Researcher: The target is a KilA-N DNA-binding domain-containing protein from Spiribacter: MNPPGTALYRHRGVDVATLRQLDQWAAAPKGTAFRAFKRCQAGLVEERDFFVEPIDAPSDAAAAALIERLRADGRLYPSSHVAILLSRAACSRLQVMPGSDGR

The starting binder is a nanobody, numbered sequentially along its chain: DVQLVESGGGLVQPGGSLRLSCAASESIVRYHQLAWYRQGPGEQRELVAVIFLFDDTEYADSVKGRFTISRDNAKNMVYLLMSNLRPEDTAVYYCNRYRRGPWGQGTQVTVSS

Backbone model:
Amino acid sequence: MNPPGTALYRHRGVDVATLRQLDQWAAAPKGTAFRAFKRCQAGLVEERDFFVEPIDAPSDAAAAALIERLRADGRLYPSSHVAILLSRAACSRLQVMPGSDGR
Amino acid sequence: DVQLVESGGGLVQPGGSLRLSCAASESIVRYHQLAWYRQGPGEQRELVAVIFLFDDTEYADSVKGRFTISRDNAKNMVYLLMSNLRPEDTAVYYCNRYRRGPWGQGTQVTVSS
Repeated sequence: MNPPGTALYRHRGVDVATLRQLDQWAAAPKGTAFRAFKRCQAGLVEERDFFVEPIDAPSDAAAAALIERLRADGRLYPSSHVAILLSRAACSRLQVMPGSDGR
Repeated sequence: DVQLVESGGGLVQPGGSLRLSCAASESIVRYHQLAWYRQGPGEQRELVAVIFLFDDTEYADSVKGRFTISRDNAKNMVYLLMSNLRPEDTAVYYCNRYRRGPWGQGTQVTVSS
């Protein structure tokens, strides 16, 4: 089962999704993908499996434009200080699956 | 163009304590995974401790229970508190982003009677 392909974004040559997108895709409560990320983080490699962009201080103009688009598309929780941008492979490893939220 | 600067090493007796410091930019300390590594005489560099995004930590088995990694975002510092030091802890200690190079000069810790 793949994350929705049409909702992926492009960052540093990699197709990426946000934690909120994973929650939305799985119909899971806020925090579900975040907890999965924390659990998996030791096995993920930054700038290969995921990227970190400070929302108020993006690393460059391309990152700033991406953050604006993510915000406009509702892909960031309002409380977030950073965008965690996950590759397709990293999304799969988090195992935030559609219909798995226990409701 | 990002620099991490280690300090706080020195000569200490077995059983002693020492706190290493790593100074970096706010963007590095706050928003990245950070780690301490060490390289003893004639040895390969090894991971000692890591602090992940959102502050979970992991330690090498050889230091677990004796060393503590922490960060202070307000001061842009990463620390390694070393307790109950042993001669085999003698090494140059390096601070860096987790799984990243290049390496700085490090700070020497020597544990000896």

How does it sit?

Modeller: All structures and outcomes here are computed, with none checked by experiment. In CDR1, Tyr31 rests on target Pro54 and Val82, while His32 and Gln33 hydrogen-bond to target Glu46 and Gln41 respectively. CDR2's Phe52, Leu53 and Phe54 cover a helical face spanning target Phe34 to Ala42, and its Asp56 pairs with target Lys38. CDR3's arginines reach the target loop from Leu44 to Glu47.

Researcher: How does changing binder phenylalanine 54 to tyrosine and aspartate 56 to glutamine affect binding?

Modeller: Predicted binding is tighter, making this the current lead. In CDR2, Tyr54 keeps target Phe34 and Lys38 but leaves Phe37, Val82 and Ile84. Gln56 trades the salt bridge for packing on Lys38 and hydrogen bonds to its backbone and to Gln41. Neither change can be credited alone.

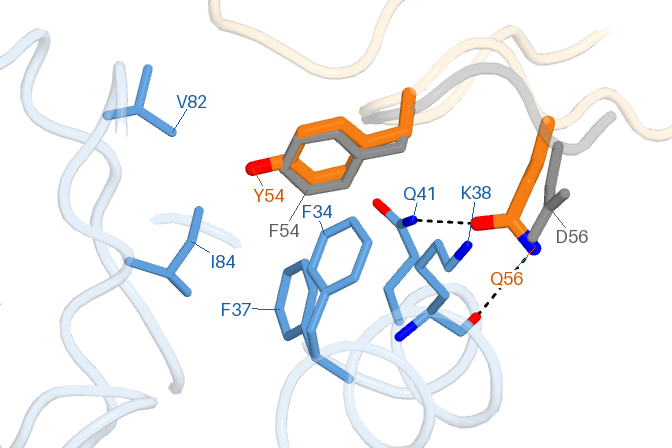
Binder phenylalanine 54 to tyrosine and aspartate 56 to glutamine near target Phe34, Lys38 and Gln41, with old side chains gray, new ones orange and target residues blue. Here and below, any dashes link polar atoms that lie close in one sampled model; some don't hold up in repeat predictions, and the text doesn't count them.

Researcher: Is arginine 97 to glycine, in CDR3, a downgrade from the current lead?

Modeller: Yes, a predicted downgrade. Arg97 forms salt bridges with target Glu46 and Glu47, whereas glycine makes no lasting contact. Lost bulk or a looser backbone could matter as well as charge.

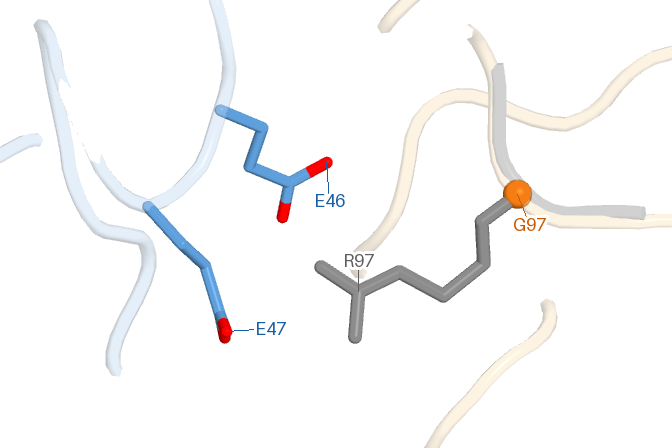
Binder arginine 97 to glycine, beside target Glu46 and Glu47.

Researcher: How would you categorise phenylalanine 52 to leucine, in CDR2?

Modeller: Affinity-enhancing in the model, so it becomes the current lead. Both side chains lie against target Gln41 and Ala42. The contacts don't explain the gain, though the smaller leucine may fit the helix better.

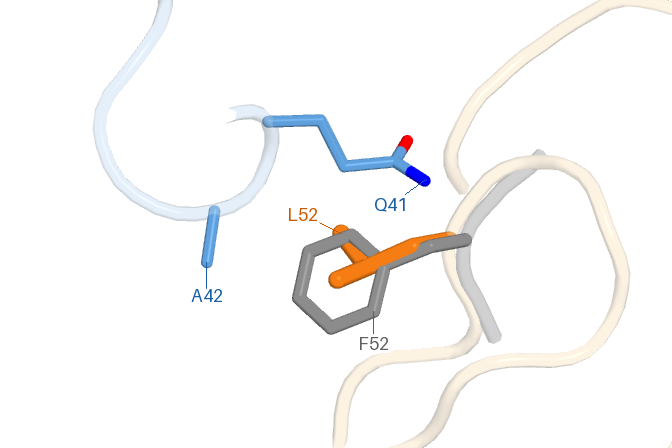
Binder phenylalanine 52 to leucine, beside target Gln41 and Ala42.

Researcher: What would leucine 52 to isoleucine do to the interaction?

Modeller: It is expected to weaken it greatly. Leucine sits on target Gln41 and Ala42, but this variant cannot be placed reliably. Isoleucine branches closer to the backbone, which may spoil the fit.

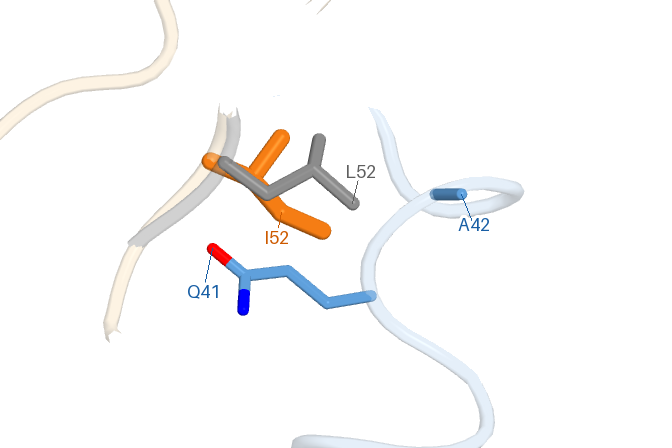
Binder leucine 52 to isoleucine, with target Gln41 and Ala42.

Researcher: How does the leucine 52 to asparagine variant compare with the current lead?

Modeller: It is predicted to bind far more weakly, again without a dependable pose. Asparagine resembles leucine in shape but is polar, suggesting that this spot needs hydrophobicity as well as fit.

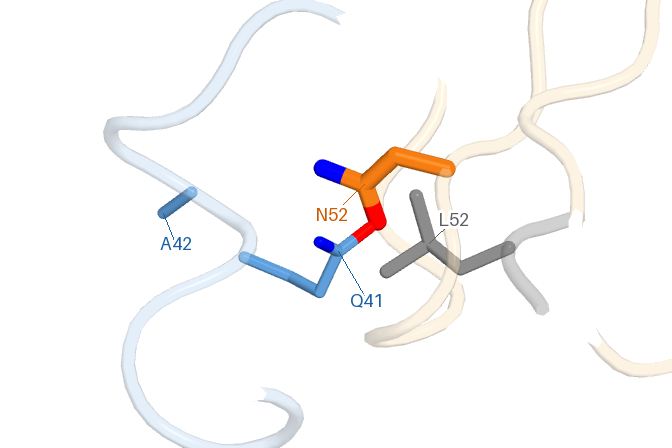
Binder leucine 52 to asparagine, with target Gln41 and Ala42.

Researcher: Is leucine 53 to glycine with arginine 97 to histidine a downgrade?

Modeller: Yes, a large one in the prediction. In CDR2, Gly53 keeps the backbone hydrogen bond to target Gln41 but loses the packing on Phe37. His97 gives up both salt bridges, and binder Tyr31 leaves target Pro54. Either change could be responsible.

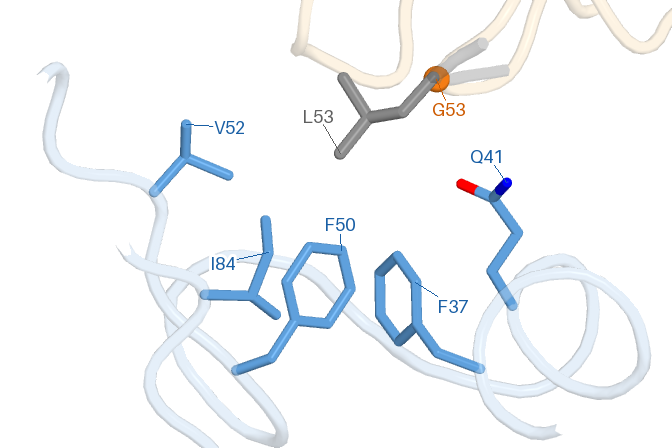
Binder leucine 53 to glycine, near target Phe37, Gln41 and Phe50.

Researcher: Which category fits tyrosine 98 to leucine, in CDR3?

Modeller: Affinity-neutral, as modelled. Tyrosine only grazes target Ala42 and leucine has no stable contact, so there seems little to lose. The current lead keeps Tyr98.

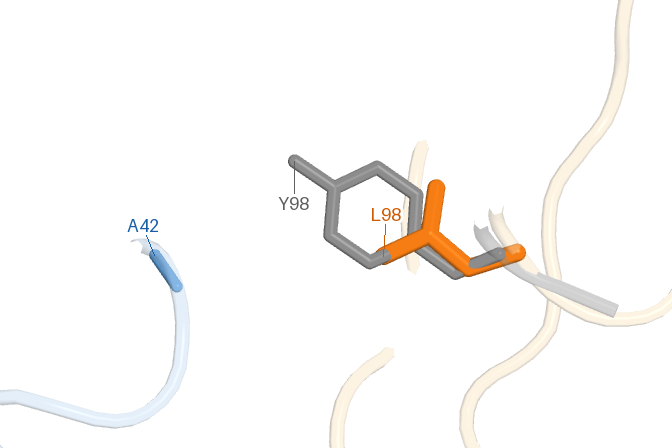
Binder tyrosine 98 to leucine, beside target Ala42.

Researcher: How would leucine 53 to serine alter the interaction?

Modeller: It likely wouldn't, by the prediction, so Leu53 stays. Serine retains the contact with target Phe37 and the backbone bond to Gln41, and adds another hydrogen bond to Gln41. Binder Arg30 also pairs with target Asp56. The new polar contacts may just offset the lost hydrophobic bulk.

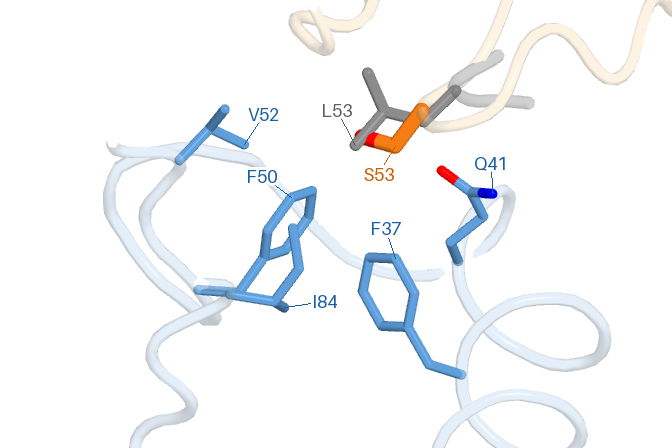
Binder leucine 53 to serine, near target Phe37, Gln41 and Phe50.

Researcher: How does the arginine 97 to tyrosine variant bind?

Modeller: About as well as the current lead in the model, and Arg97 stays. The salt bridges to target Glu46 and Glu47 disappear, as does binder Arg100's to Glu47. Since glycine fares worse, a substantial side chain may matter more here than charge.

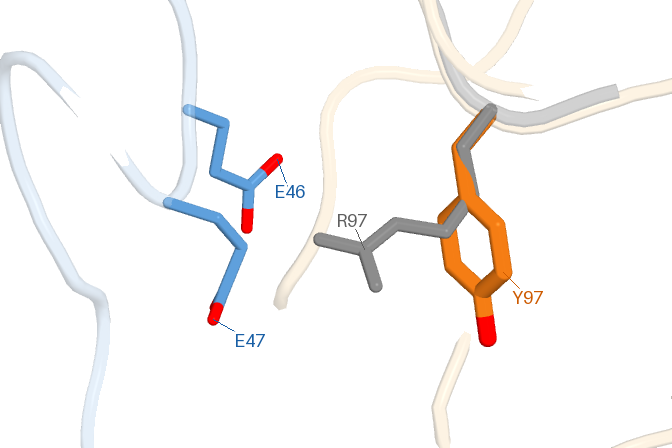
Binder arginine 97 to tyrosine, beside target Glu46 and Glu47.

Researcher: Should tyrosine 54 to glycine count as a downgrade?

Modeller: Yes, predicted binding drops. In the current lead, the ring lies against target Phe34, Phe37 and Lys38. Glycine holds none of them, presumably leaving that aromatic patch uncovered.

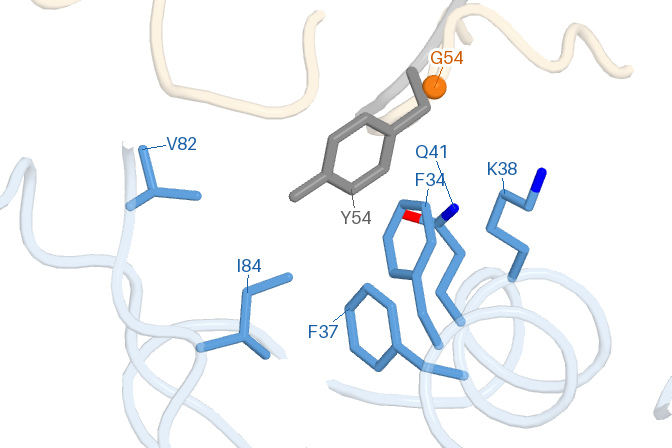
Binder tyrosine 54 to glycine, near target Phe34, Phe37 and Lys38.

Researcher: How would you class tyrosine 54 to asparagine with arginine 100 to glycine?

Modeller: Strongly affinity-reducing, as computed. Asn54 leaves the target's phenylalanines, hydrogen-bonding to the Lys38 backbone and touching Gln41. In CDR3, Gly100 loses the salt bridge to target Glu47. The pose shifts, and binder Gln56 lets go of Lys38. Losing the ring plausibly contributes, but the two effects aren't separated.

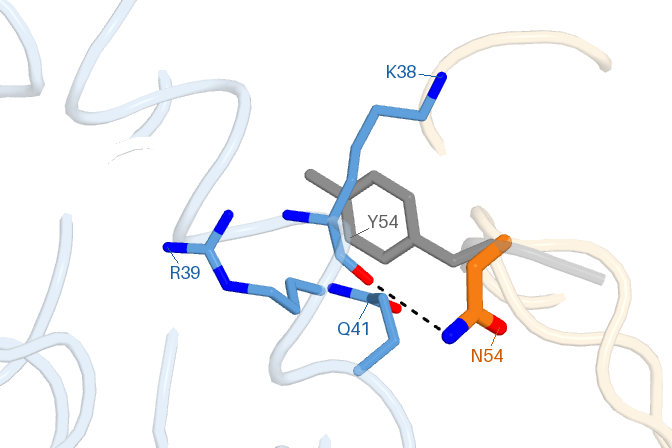
Binder tyrosine 54 to asparagine near target Lys38, Arg39 and Gln41, with the old binder laid onto the new pose.

Researcher: What would glutamine 33 to arginine do, in CDR1?

Modeller: It is predicted to strengthen the interaction, and becomes the current lead. Glutamine hydrogen-bonds to target Gln41 and, through its own backbone, Glu46. Arginine bonds to the backbones of Gln41 and Leu44, forms a salt bridge with Glu46 and packs on Phe50. Its long stem and positive tip seem suited to this mix of aromatic ring, carbonyls and acid. Binder Tyr98 and Arg99 also gain bonds to the target backbone.

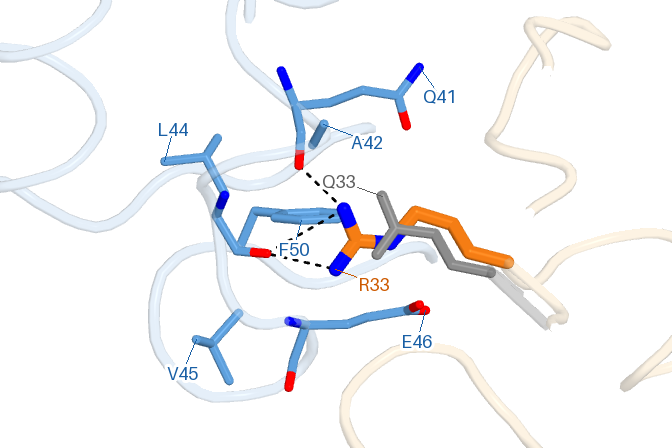
Binder glutamine 33 to arginine, among target Gln41, Leu44, Glu46 and Phe50.

Researcher: How does histidine 32 to asparagine with arginine 99 to leucine compare?

Modeller: Predicted binding is much weaker, with no trustworthy pose. In the current lead, CDR1's His32 hydrogen-bonds to and rests on target Glu46, while CDR3's Arg99 bonds to the backbones of Ala42 and Gly43. This variant cannot say which matters.

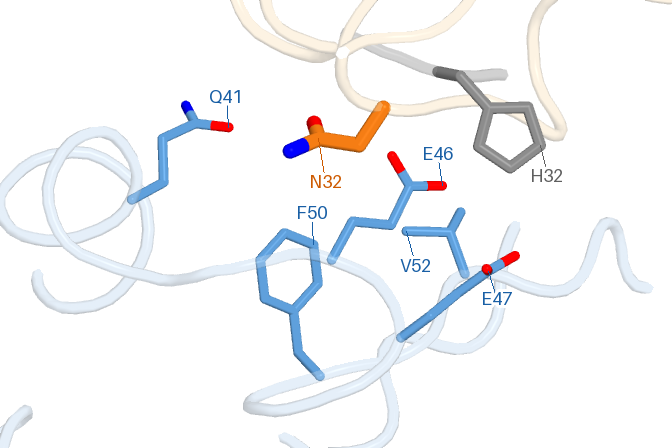
Binder histidine 32 to asparagine, near target Glu46, Glu47 and Phe50.

Researcher: Is arginine 99 to leucine alone a downgrade?

Modeller: No, essentially a lateral move in the model, and Arg99 stays. Leucine swaps those backbone bonds for packing on target Val45, perhaps an even trade. That points suspicion at Asn32 in the previous variant.

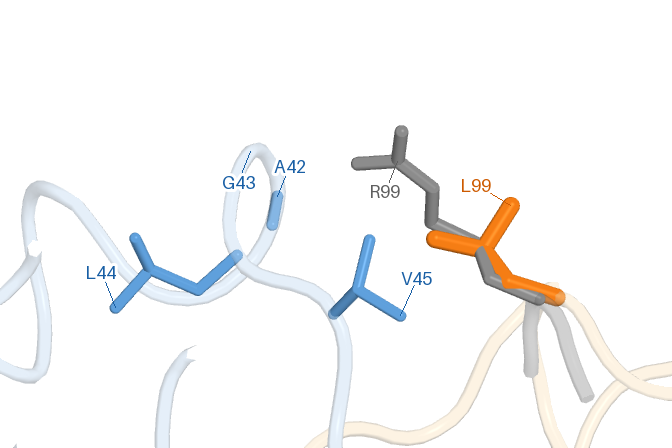
Binder arginine 99 to leucine, beside target Ala42, Gly43 and Val45.

Researcher: Which category fits arginine 33 to glutamine with arginine 99 to glycine?

Modeller: Sharply affinity-reducing, by the prediction. Gln33 holds only target Gln41, Gly99 has no steady partner, and binder Leu53 slips off target Phe50. Undoing the earlier gain at position 33 probably contributes, while glycine's share is unknown.

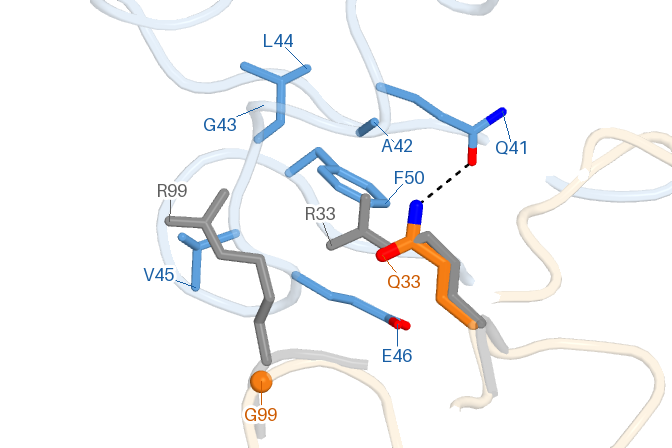
Binder arginine 33 to glutamine and arginine 99 to glycine, near target Gln41, Ala42, Glu46 and Phe50.

Researcher: What would histidine 32 to asparagine do by itself?

Modeller: It is expected to weaken binding severely, leaving no reliable pose. This change alone is therefore enough for the collapse. Asparagine can hydrogen-bond, but may lack the reach and ring surface that histidine offers target Glu46.

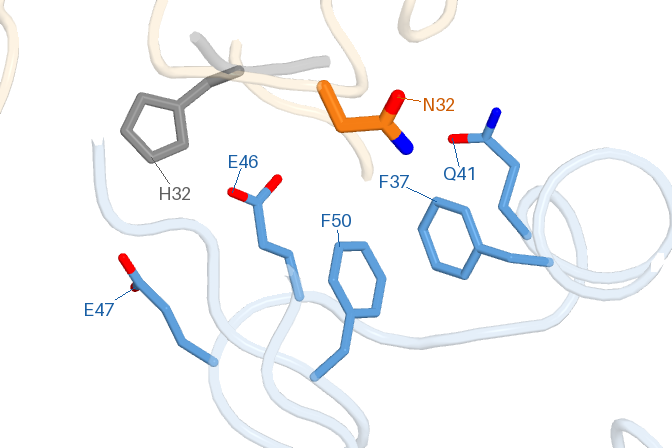
Binder histidine 32 to asparagine near target Glu46 and Phe50, with the variant laid onto the earlier design's pose.

Researcher: How does tyrosine 31 to isoleucine with histidine 32 to asparagine bind?

Modeller: Far more weakly than the current lead, the model predicts, and its placement is uncertain. This removes the CDR1 ring lying on target Pro54 and Val82, but Asn32 already does such damage that isoleucine's effect is unreadable.

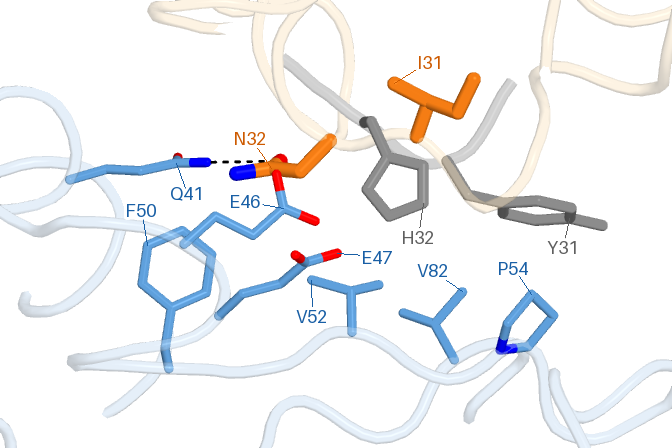
Binder tyrosine 31 to isoleucine and histidine 32 to asparagine, near target Glu46, Pro54 and Val82.

Researcher: Which design comes out best overall?

Modeller: The one carrying Arg33, Leu52, Tyr54 and Gln56. It has a confidently modelled interface and is predicted to bind far better than the start. Its sequence is: DVQLVESGGGLVQPGGSLRLSCAASESIVRYHRLAWYRQGPGEQRELVAVILLYDQTEYADSVKGRFTISRDNAKNMVYLLMSNLRPEDTAVYYCNRYRRGPWGQGTQVTVSS

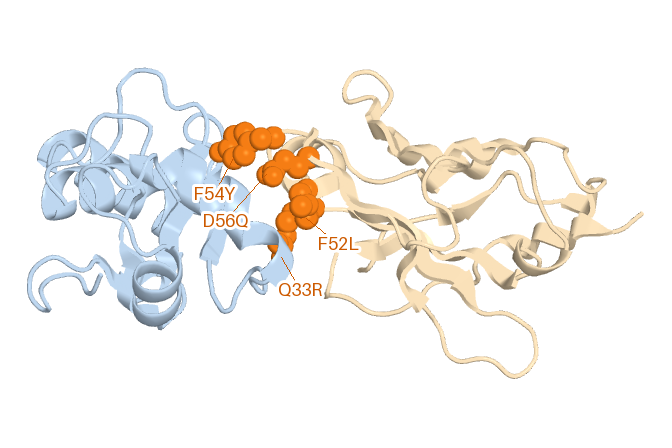
The whole final complex, with the target pale blue, the binder pale orange and side chains that differ from the start as orange spheres.

Researcher: What does this target want from a binder?

Modeller: The predictions favor an interface carried by CDR1 and CDR2. Binder His32 and Arg33 engage target Glu46, with the arginine also reaching backbone carbonyls and Phe50. Position 52 wants leucine against target Gln41 and Ala42. Position 54 favors an aromatic ring over target Phe34, Phe37 and Lys38, with tyrosine there and glutamine at 56 supported as a pair.

The model is more forgiving elsewhere, accepting serine at binder position 53, tyrosine at 97 and leucine at 98 or 99, each separately. It argues against asparagine at 32, isoleucine or asparagine at 52, and glycine at 54 or 97.